# Exploring an antibody interface with a STAS-like domain

The target was a STAS-like domain-containing protein from Paenibacillus.

Target sequence: MVIMIRDHVSGCNTNQEGEVIYNLIAPKIEHGQTVTISFKGITSVSTSFLNTAIAPLLEVVSFDSIKRQLKVVESTRFINSMIVKRLNDEITLVRN

Starting antibody Fv, numbered sequentially along each chain: VH: EVKLLESGPGLVAPSESLSITCTISGFSSTKFDASWIRQPPGKGLEWLGVIERDGSTDFNSLFKSRLSITRDNSKSQVFLEMDSLQTDDTAMYYCAKRLKAIDVWYWGQGTSVTVSS VL: EIVMTQSPKFMSTSIGDRVNITCKATQNIGNSLTWYQQKPGQSPQALIFLATNRLTGVPARFTGSGSGTDFTLTINNVKSEDLADYFCLQTSSLPLTFGSGTKLEIK

Backbone model:
Amino acid sequence: MVIMIRDHVSGCNTNQEGEVIYNLIAPKIEHGQTVTISFKGITSVSTSFLNTAIAPLLEVVSFDSIKRQLKVVESTRFINSMIVKRLNDEITLVRN
Amino acid sequence: EVKLLESGPGLVAPSESLSITCTISGFSSTKFDASWIRQPPGKGLEWLGVIERDGSTDFNSLFKSRLSITRDNSKSQVFLEMDSLQTDDTAMYYCAKRLKAIDVWYWGQGTSVTVSS
Amino acid sequence: EIVMTQSPKFMSTSIGDRVNITCKATQNIGNSLTWYQQKPGQSPQALIFLATNRLTGVPARFTGSGSGTDFTLTINNVKSEDLADYFCLQTSSLPLTFGSGTKLEIK
């Protein structure tokens, strides 16, 4: 099943928009299901969006589960890199 | 910057109660598992208990009758209450926050509690 | 309850040496083991997660190995900043349990 992000939110810029997407994907991921999200028609994402849409999955399931179960399609290399960076930043705590 | 900060009373009289607040910041989610751990002077680490992201708790059986762990998700705070303190409860008290994705506990700086008359 | 037996309790070593610290679990814990470093006056900091994976920012001279019941933290080419207490934590089951700790001193 593919969740078209633009069918549910007008952009990927705010915490509120991110919460909408998280509420669609998190229950499926928690129950071991594969979820596909499409960024068709979306050119950028904000950190605020990623903090509420994707990053909270790190408190719910293992990283291997996220990699196996969350699929991203109709995206750009830039959006994909933002997602990967946000997840890695949350995992990679600064040891200063 | 990820930060866990314990705030406690420092000094507690015997038979009295301990209250410690852990404030957690720098993570994207306010719903997480948190544990309390202590280290008495010159002794090993002791896990006291956990509050899970859903609010459920589990406690070390040695301390269970004296412990309460609660949380306020709106403030990203976790609370430890411990009753009937005695001198052997003197320790450094830590909170720790779990990142479930990689199964790591991130520790706070700790707060020192001395139980003395 | 899973008991973690850590050794050695104390180690004095020279800069450039190789140090091995072991933790042994009384039950199979898979890879659910974290290695921590606690420098004097500081809080514990994770080095190795899930037995073998280095956290970002941790020097490559720190390696974790093992699975099941036998786990090793190896410090190659010890440096003066490695002066610390080291301990393991098993996260397979509650209660969470710790190795007894290893105090590493540099000659």
């Amino acid at each position: 099943m593919v969740i078209m992000i633009r069918d549910h939110v007008s952009g990927c810029n705010t915490n509120q928009e991110g919460e909408v997407i998280y509420n669609l994907i998190a229950p499926k991921i928690e129950h071991g299901q594969t979820v596909t999200i499409s960024f068709k028609g979306i050119t950028s994402v904000s950190t605020s969006f990623l903090n509420t849409a994707i990053a909270p999955l790190l408190e719910v399931v293992s990283f291997d589960s996220i990699k196996r179960q969350l699929k991203v399609v109709e995206s750009t290399r830039f959006i994909n890199s933002m997602i990967v960076k946000r997840l890695n930043d949350e995992i990679t705590l600064v040891r200063n | 910057e990820v930060k866990l900060l314990e705030s406690g009373p420092g000094l507690v009289a015997p038979s009295e109660s301990l209250s410690i607040t852990c404030t957690i910041s720098g993570f994207s989610s306010t719903k997480f598992d948190a544990s309390w751990i202590r280290q008495p002077p010159g002794k090993g680490l002791e896990w006291l208990g956990v509050i899970e992201r859903d609010g459920s708790t589990d406690f070390n059986s040695l301390f269970k009758s004296r412990l309460s762990i609660t949380r306020d998700n709106s403030k990203s705070q976790v609370f430890l209450e411990m009753d009937s303190l005695q001198t052997d409860d003197t320790a450094m008290y830590y909170c720790a926050k779990r990142l479930k994705a990689i199964d790591v506990w991130y520790w706070g700086q700790g707060t020192s509690v001395t139980v003395s008359s | 309850e899973i008991v973690m037996t850590q050794s050695p309790k104390f180690m004095s070593t020279s800069i450039g040496d190789r140090v091995n610290i072991t933790c042994k679990a009384t039950q199979n814990i898979g890879n659910s083991l974290t290695w921590y470093q606690q420098k004097p006056g500081q809080s514990p900091q994770a080095l190795i997660f899930l037995a073998t994976n280095r956290l970002t920012g941790v020097p490559a001279r720190f390696t974790g190995s093992g699975s099941g019941t036998d786990f090793t933290l190896t410090i190659n080419n010890v440096k003066s900043e490695d002066l610390a207490d080291y301990f393991c934590l098993q996260t397979s089951s509650l209660p969470l349990t710790f190795g007894s700790g290893t105090k590493l001193e540099i000659k």

All structures and binding effects here were computed predictions, not measurements.

## 1. Heavy-chain Ala101→Tyr

With heavy-chain Ala101→Tyr in place, the antibody was predicted to bind far more loosely than the starting design, which remained the incumbent. In CDR-H3, the alanine had nestled against target Leu58 and Phe63 and formed backbone-to-backbone hydrogen bonds with both. The variant could not be placed reliably, but such a close approach probably leaves no room for an aromatic ring.

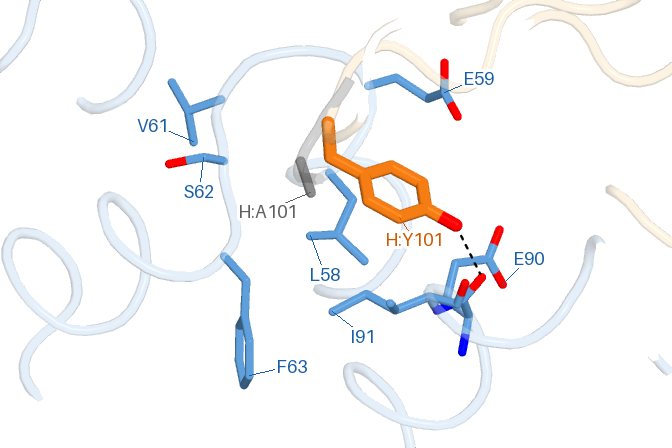
Heavy-chain Ala101→Tyr, with the old side chain in gray, the new one in orange and target residues, including Leu58 and Phe63, in blue. In every panel, a dashed line is a polar contact in that particular model; the description keeps to bonds found in a majority of the models.

## 2. Heavy-chain Ser28→Asp

When heavy-chain Ser28→Asp was assessed, its computed binding was much weaker than the incumbent's. This CDR-H1 serine had touched target Asn51 and hydrogen-bonded through its backbone to target Glu90. No dependable model of the new complex emerged, though repulsion between aspartate and that glutamate is a plausible cause.

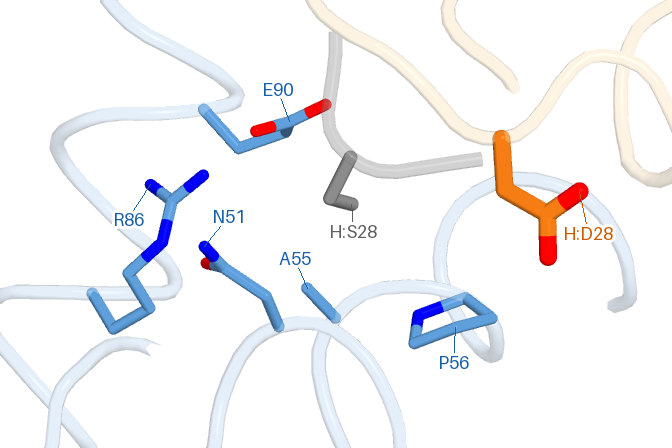
Heavy-chain Ser28→Asp, overlaid on the earlier pose near target Asn51 and Glu90.

## 3. Heavy-chain Lys100→Ala

The outcome of heavy-chain Lys100→Ala was a large loss of predicted binding. Alanine preserved this CDR-H3 position's backbone bond to target Leu58 and its contacts with Glu59 and Val60, but lacked the lysine's hydrogen bond to the Val60 backbone.

Elsewhere, heavy-chain Ser28 and Ser29 let go of target Asn51, Glu90 and Pro56, while heavy-chain Phe27 reached target Glu59 and heavy-chain Ala101 gained a backbone bond to target Val61. The lysine's long reach and polar tip probably mattered, although these shifts blur the explanation.

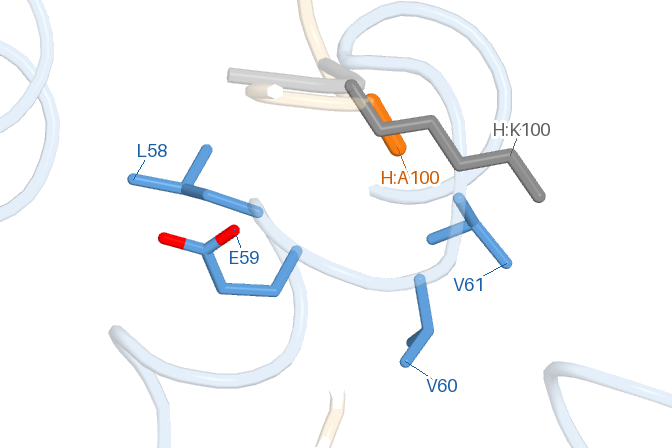
Heavy-chain Lys100→Ala beside target Leu58, Glu59, Val60 and Val61.

## 4. Heavy-chain Tyr106→Lys

Introducing heavy-chain Tyr106→Lys raised predicted binding greatly, and the variant became the incumbent. At the end of CDR-H3, tyrosine had hydrogen-bonded to the backbone of target Ile91 and leaned on Leu93. Lysine engaged the same target helix further along, bonding to the Leu93 backbone and resting against Val94.

Heavy-chain Leu99 and Val104 also met target Val94, and heavy-chain Phe27 touched target Glu59. A flexible lysine may have let the loop close around Val94 while still donating a hydrogen bond. Heavy-chain Ser28 and Ser29 lost the same contacts as in trial 3, which suggests those contacts were expendable.

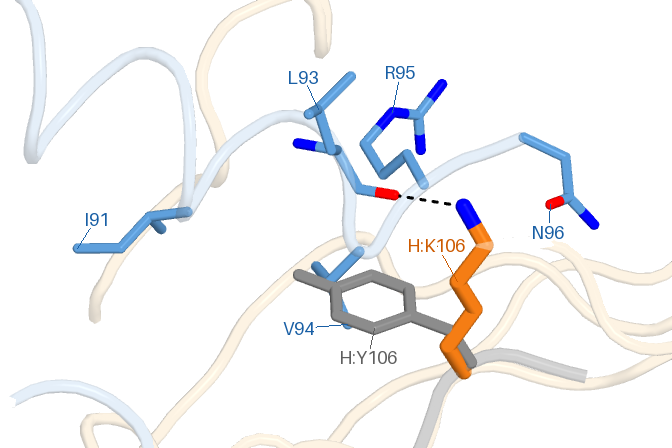
Heavy-chain Tyr106→Lys beside target Ile91, Leu93 and Val94.

## 5. Heavy-chain Arg53→Leu

Once heavy-chain Arg53→Leu was added, the antibody was expected to bind much less tightly. In the incumbent, this CDR-H2 arginine donated a hydrogen bond to the backbone of target Glu59; in the starting design, it had formed a salt bridge with target Glu30. Leucine's shorter, nonpolar side chain can do neither, and it found no lasting contact. Gains between heavy-chain Lys100 and target Leu58 and Val61, and between light-chain Thr56 and target Thr92, apparently did not compensate.

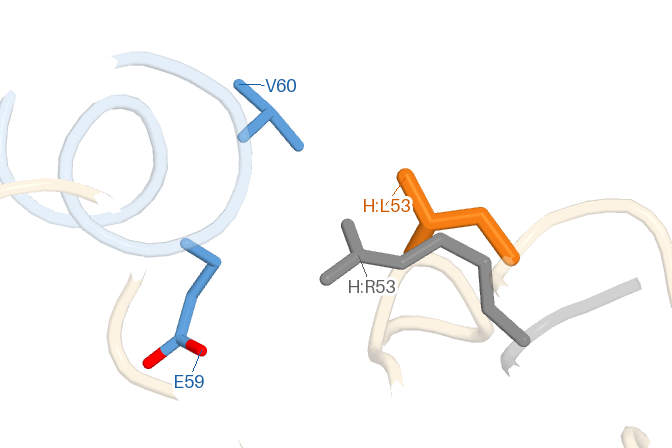
Heavy-chain Arg53→Leu near target Glu59 and Val60.

## 6. Heavy-chain Leu99→Asn

On assessment, heavy-chain Leu99→Asn was predicted to bind far less strongly than the incumbent. The CDR-H3 leucine had sat among target Leu58, Ile91 and Val94, a thoroughly hydrophobic patch. The variant's placement was uncertain, but burying a polar amide there would probably sacrifice hydrogen bonds to water with little in return.

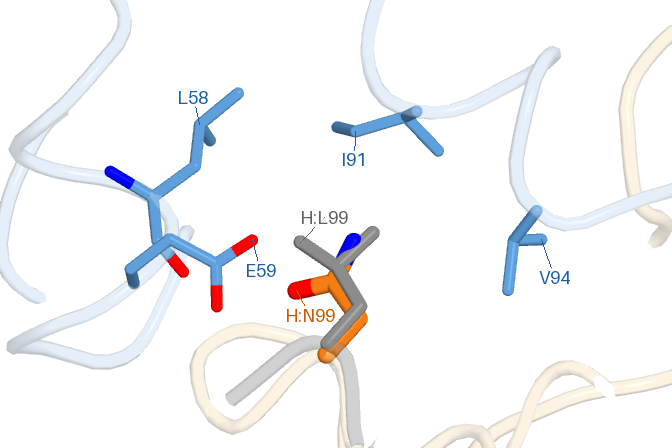
Heavy-chain Leu99→Asn, superimposed on the earlier pose among target Leu58, Ile91 and Val94.

## 7. Heavy-chain Lys97→Arg

The result of heavy-chain Lys97→Arg was a steep fall in computed binding. Lysine, at the base of CDR-H3, had formed a salt bridge with target Glu59. Arginine kept the positive charge, yet gave no trustworthy complex. Charge alone therefore seemed insufficient, perhaps because the site also depends on lysine's length and compact tip.

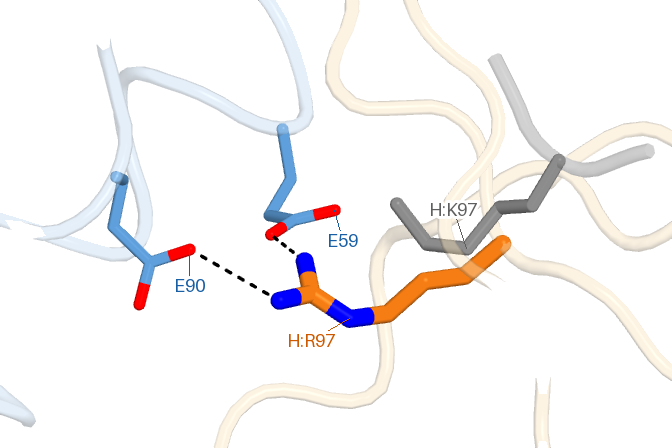
Heavy-chain Lys97→Arg with target Glu59 and Glu90.

## 8. Heavy-chain Lys97→Leu

Introducing heavy-chain Lys97→Leu lowered predicted binding sharply. Leucine cannot form the salt bridge to target Glu59, and the binding geometry was again unresolved. Together, the two substitutions suggested that this position needs a positive charge delivered by a side chain of suitable shape.

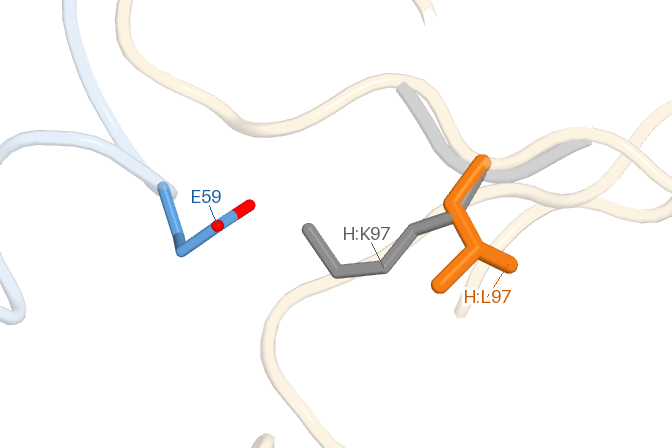
Heavy-chain Lys97→Leu, overlaid on the earlier pose beside target Glu59.

## 9. Light-chain Thr56→Glu

With light-chain Thr56→Glu in place, the antibody was predicted to bind more tightly, and the substitution joined heavy-chain Lys106 in the incumbent. The CDR-L2 threonine had only grazed target Thr92 and Arg95, whereas the longer glutamate settled against Thr92. No salt bridge to Arg95 appeared, so reach may have mattered more than charge.

Heavy-chain Val2 and Phe27 also regained contact with target Leu93, and heavy-chain Ser28 recovered its backbone bond to target Glu90. Meanwhile, target Glu59 lost its contacts with heavy-chain Phe27 and Arg53. Some of the benefit may have come from this wider adjustment.

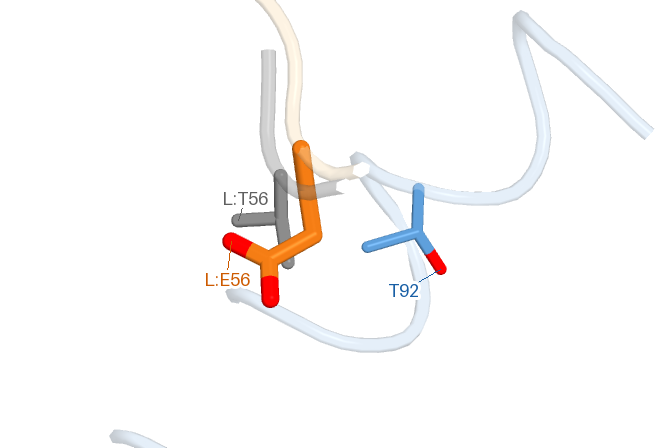
Light-chain Thr56→Glu beside target Thr92.

## 10. Light-chain Leu55→Tyr

When light-chain Leu55→Tyr was evaluated, its modelled binding was far weaker than the incumbent's. This CDR-L2 leucine had lain against target Val94 and Arg95. Tyrosine's larger, rigid ring may not have fitted that space, although the complex was too uncertain to show a specific clash.

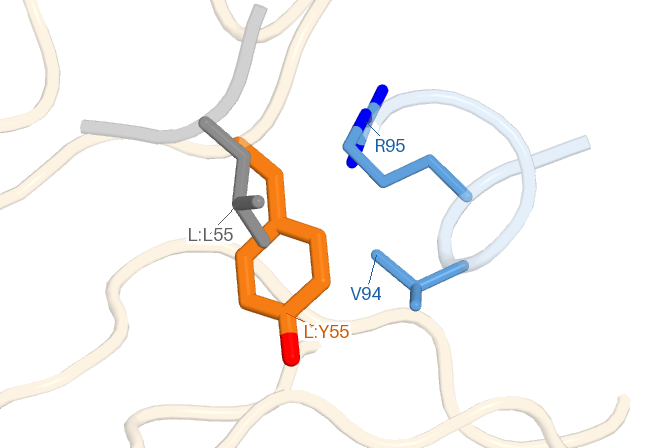
Light-chain Leu55→Tyr, superimposed on the earlier pose near target Val94 and Arg95.

## 11. Light-chain Leu55→Asp

The outcome of light-chain Leu55→Asp was a large drop in predicted affinity. Aspartate might look like a partner for target Arg95, but no reliable structure supported that pairing. It also put a charge where leucine had covered the nonpolar target Val94. Both replacements pointed toward a need for a medium-sized hydrophobic side chain.

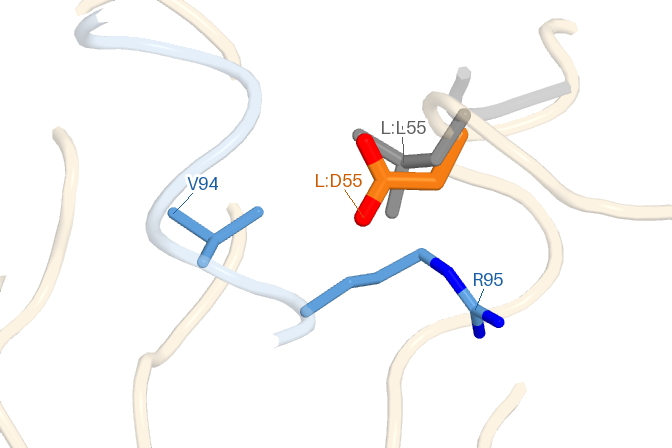
Light-chain Leu55→Asp, overlaid on the earlier pose near target Val94 and Arg95.

## 12. Light-chain Glu56→Trp

Introducing light-chain Glu56→Trp greatly reduced computed binding. Glutamate had rested against target Thr92, while the tryptophan variant could not be positioned with confidence. If extra reach helped in trial 9, it apparently did not extend to a bulky ring, and a flexible, polar side chain may suit this spot better.

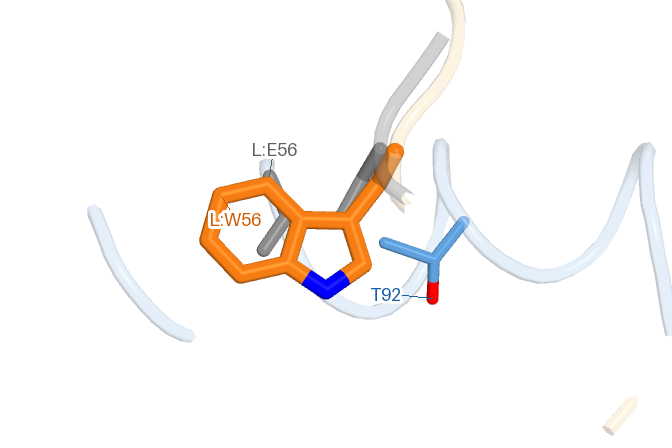
Light-chain Glu56→Trp, laid over the earlier pose beside target Thr92.

## 13. Heavy-chain Val104→Ile

Once heavy-chain Val104→Ile was made, the antibody was expected to bind far more loosely. This CDR-H3 valine belonged to the cluster around target Val94. Isoleucine keeps the hydrophobic character and adds just one carbon, so the loss may reflect a very snug fit. Without a dependable model of the variant, the cause remained unclear.

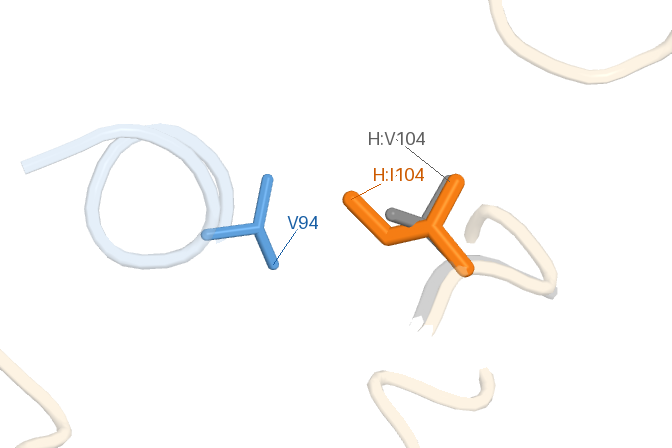
Heavy-chain Val104→Ile, superimposed on the earlier pose beside target Val94.

## 14. Heavy-chain Lys100→Phe

Assessed against the incumbent, heavy-chain Lys100→Phe was predicted to bind much less strongly. Lysine had stretched along target Glu59 and Val60 and hydrogen-bonded to the Val60 backbone. The new arrangement was uncertain, but phenylalanine, like alanine in trial 3, has no side-chain donor. Losses with both a small and a large nonpolar residue suggested that the bond mattered.

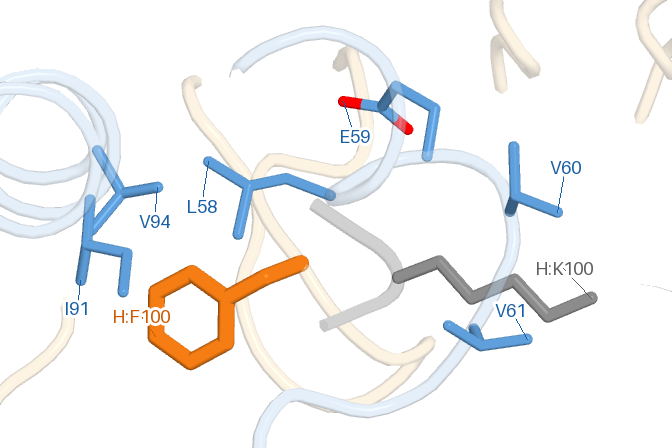
Heavy-chain Lys100→Phe, overlaid on the earlier pose near target Leu58, Glu59 and Val60.

## 15. Heavy-chain Lys106→Tyr

The result of heavy-chain Lys106→Tyr, a return to the original residue, was a large loss of predicted binding, so lysine stayed. Tyrosine still touched target Val94, but the hydrogen bond moved from the backbone of target Leu93 back to that of Ile91. Heavy-chain Ser28 regained target Asn51, while heavy-chain Arg53 lost the salt bridge to target Glu30 that it made in the incumbent. Lysine's advantage thus seemed to go beyond touching Val94, perhaps lying in where it anchored the helix.

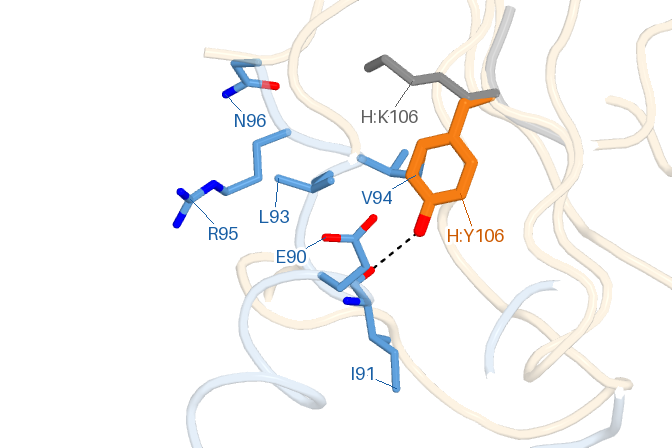
Heavy-chain Lys106→Tyr beside target Ile91, Leu93 and Val94.

## The final design and what this target wants

The best design carried heavy-chain Tyr106→Lys + light-chain Thr56→Glu. It was predicted to bind far better than the starting antibody, with a confidently modelled interface.

Final sequence: VH: EVKLLESGPGLVAPSESLSITCTISGFSSTKFDASWIRQPPGKGLEWLGVIERDGSTDFNSLFKSRLSITRDNSKSQVFLEMDSLQTDDTAMYYCAKRLKAIDVWKWGQGTSVTVSS VL: EIVMTQSPKFMSTSIGDRVNITCKATQNIGNSLTWYQQKPGQSPQALIFLATNRLEGVPARFTGSGSGTDFTLTINNVKSEDLADYFCLQTSSLPLTFGSGTKLEIK

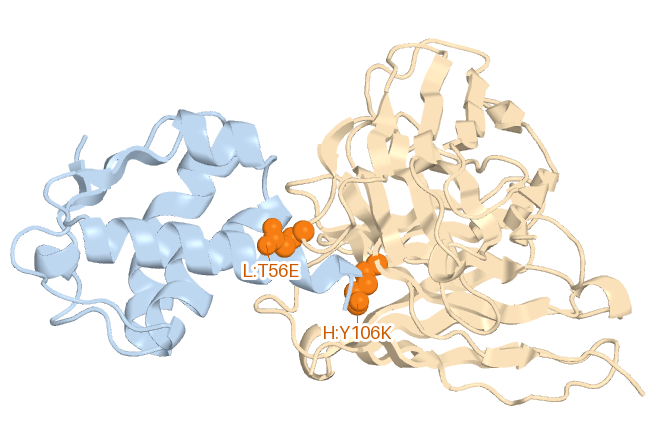
The final complex, with the target in pale blue, the antibody in pale orange, and heavy-chain Lys106 and light-chain Glu56 as orange spheres.

The predictions favored closely fitted aliphatic side chains over the target's hydrophobic surface. Heavy-chain Ala101 met target Leu58 and Phe63, heavy-chain Leu99 spanned target Leu58, Ile91 and Val94, and heavy-chain Val104 and light-chain Leu55 helped enclose that valine.

Around this core, they favored long polar side chains. Heavy-chain Lys97 and Arg53 paired with target Glu59 and Glu30, respectively, while heavy-chain Lys100 and Lys106 donated hydrogen bonds to the target backbone at Val60 and Leu93. Light-chain Glu56 reached target Thr92.

The predictions argued against adding bulk or polarity to the core, putting aromatic rings in place of the flexible polar residues, or setting an acid beside target Glu90. They also disfavored removing any of those basic side chains, and at heavy-chain Lys97 even arginine was no substitute.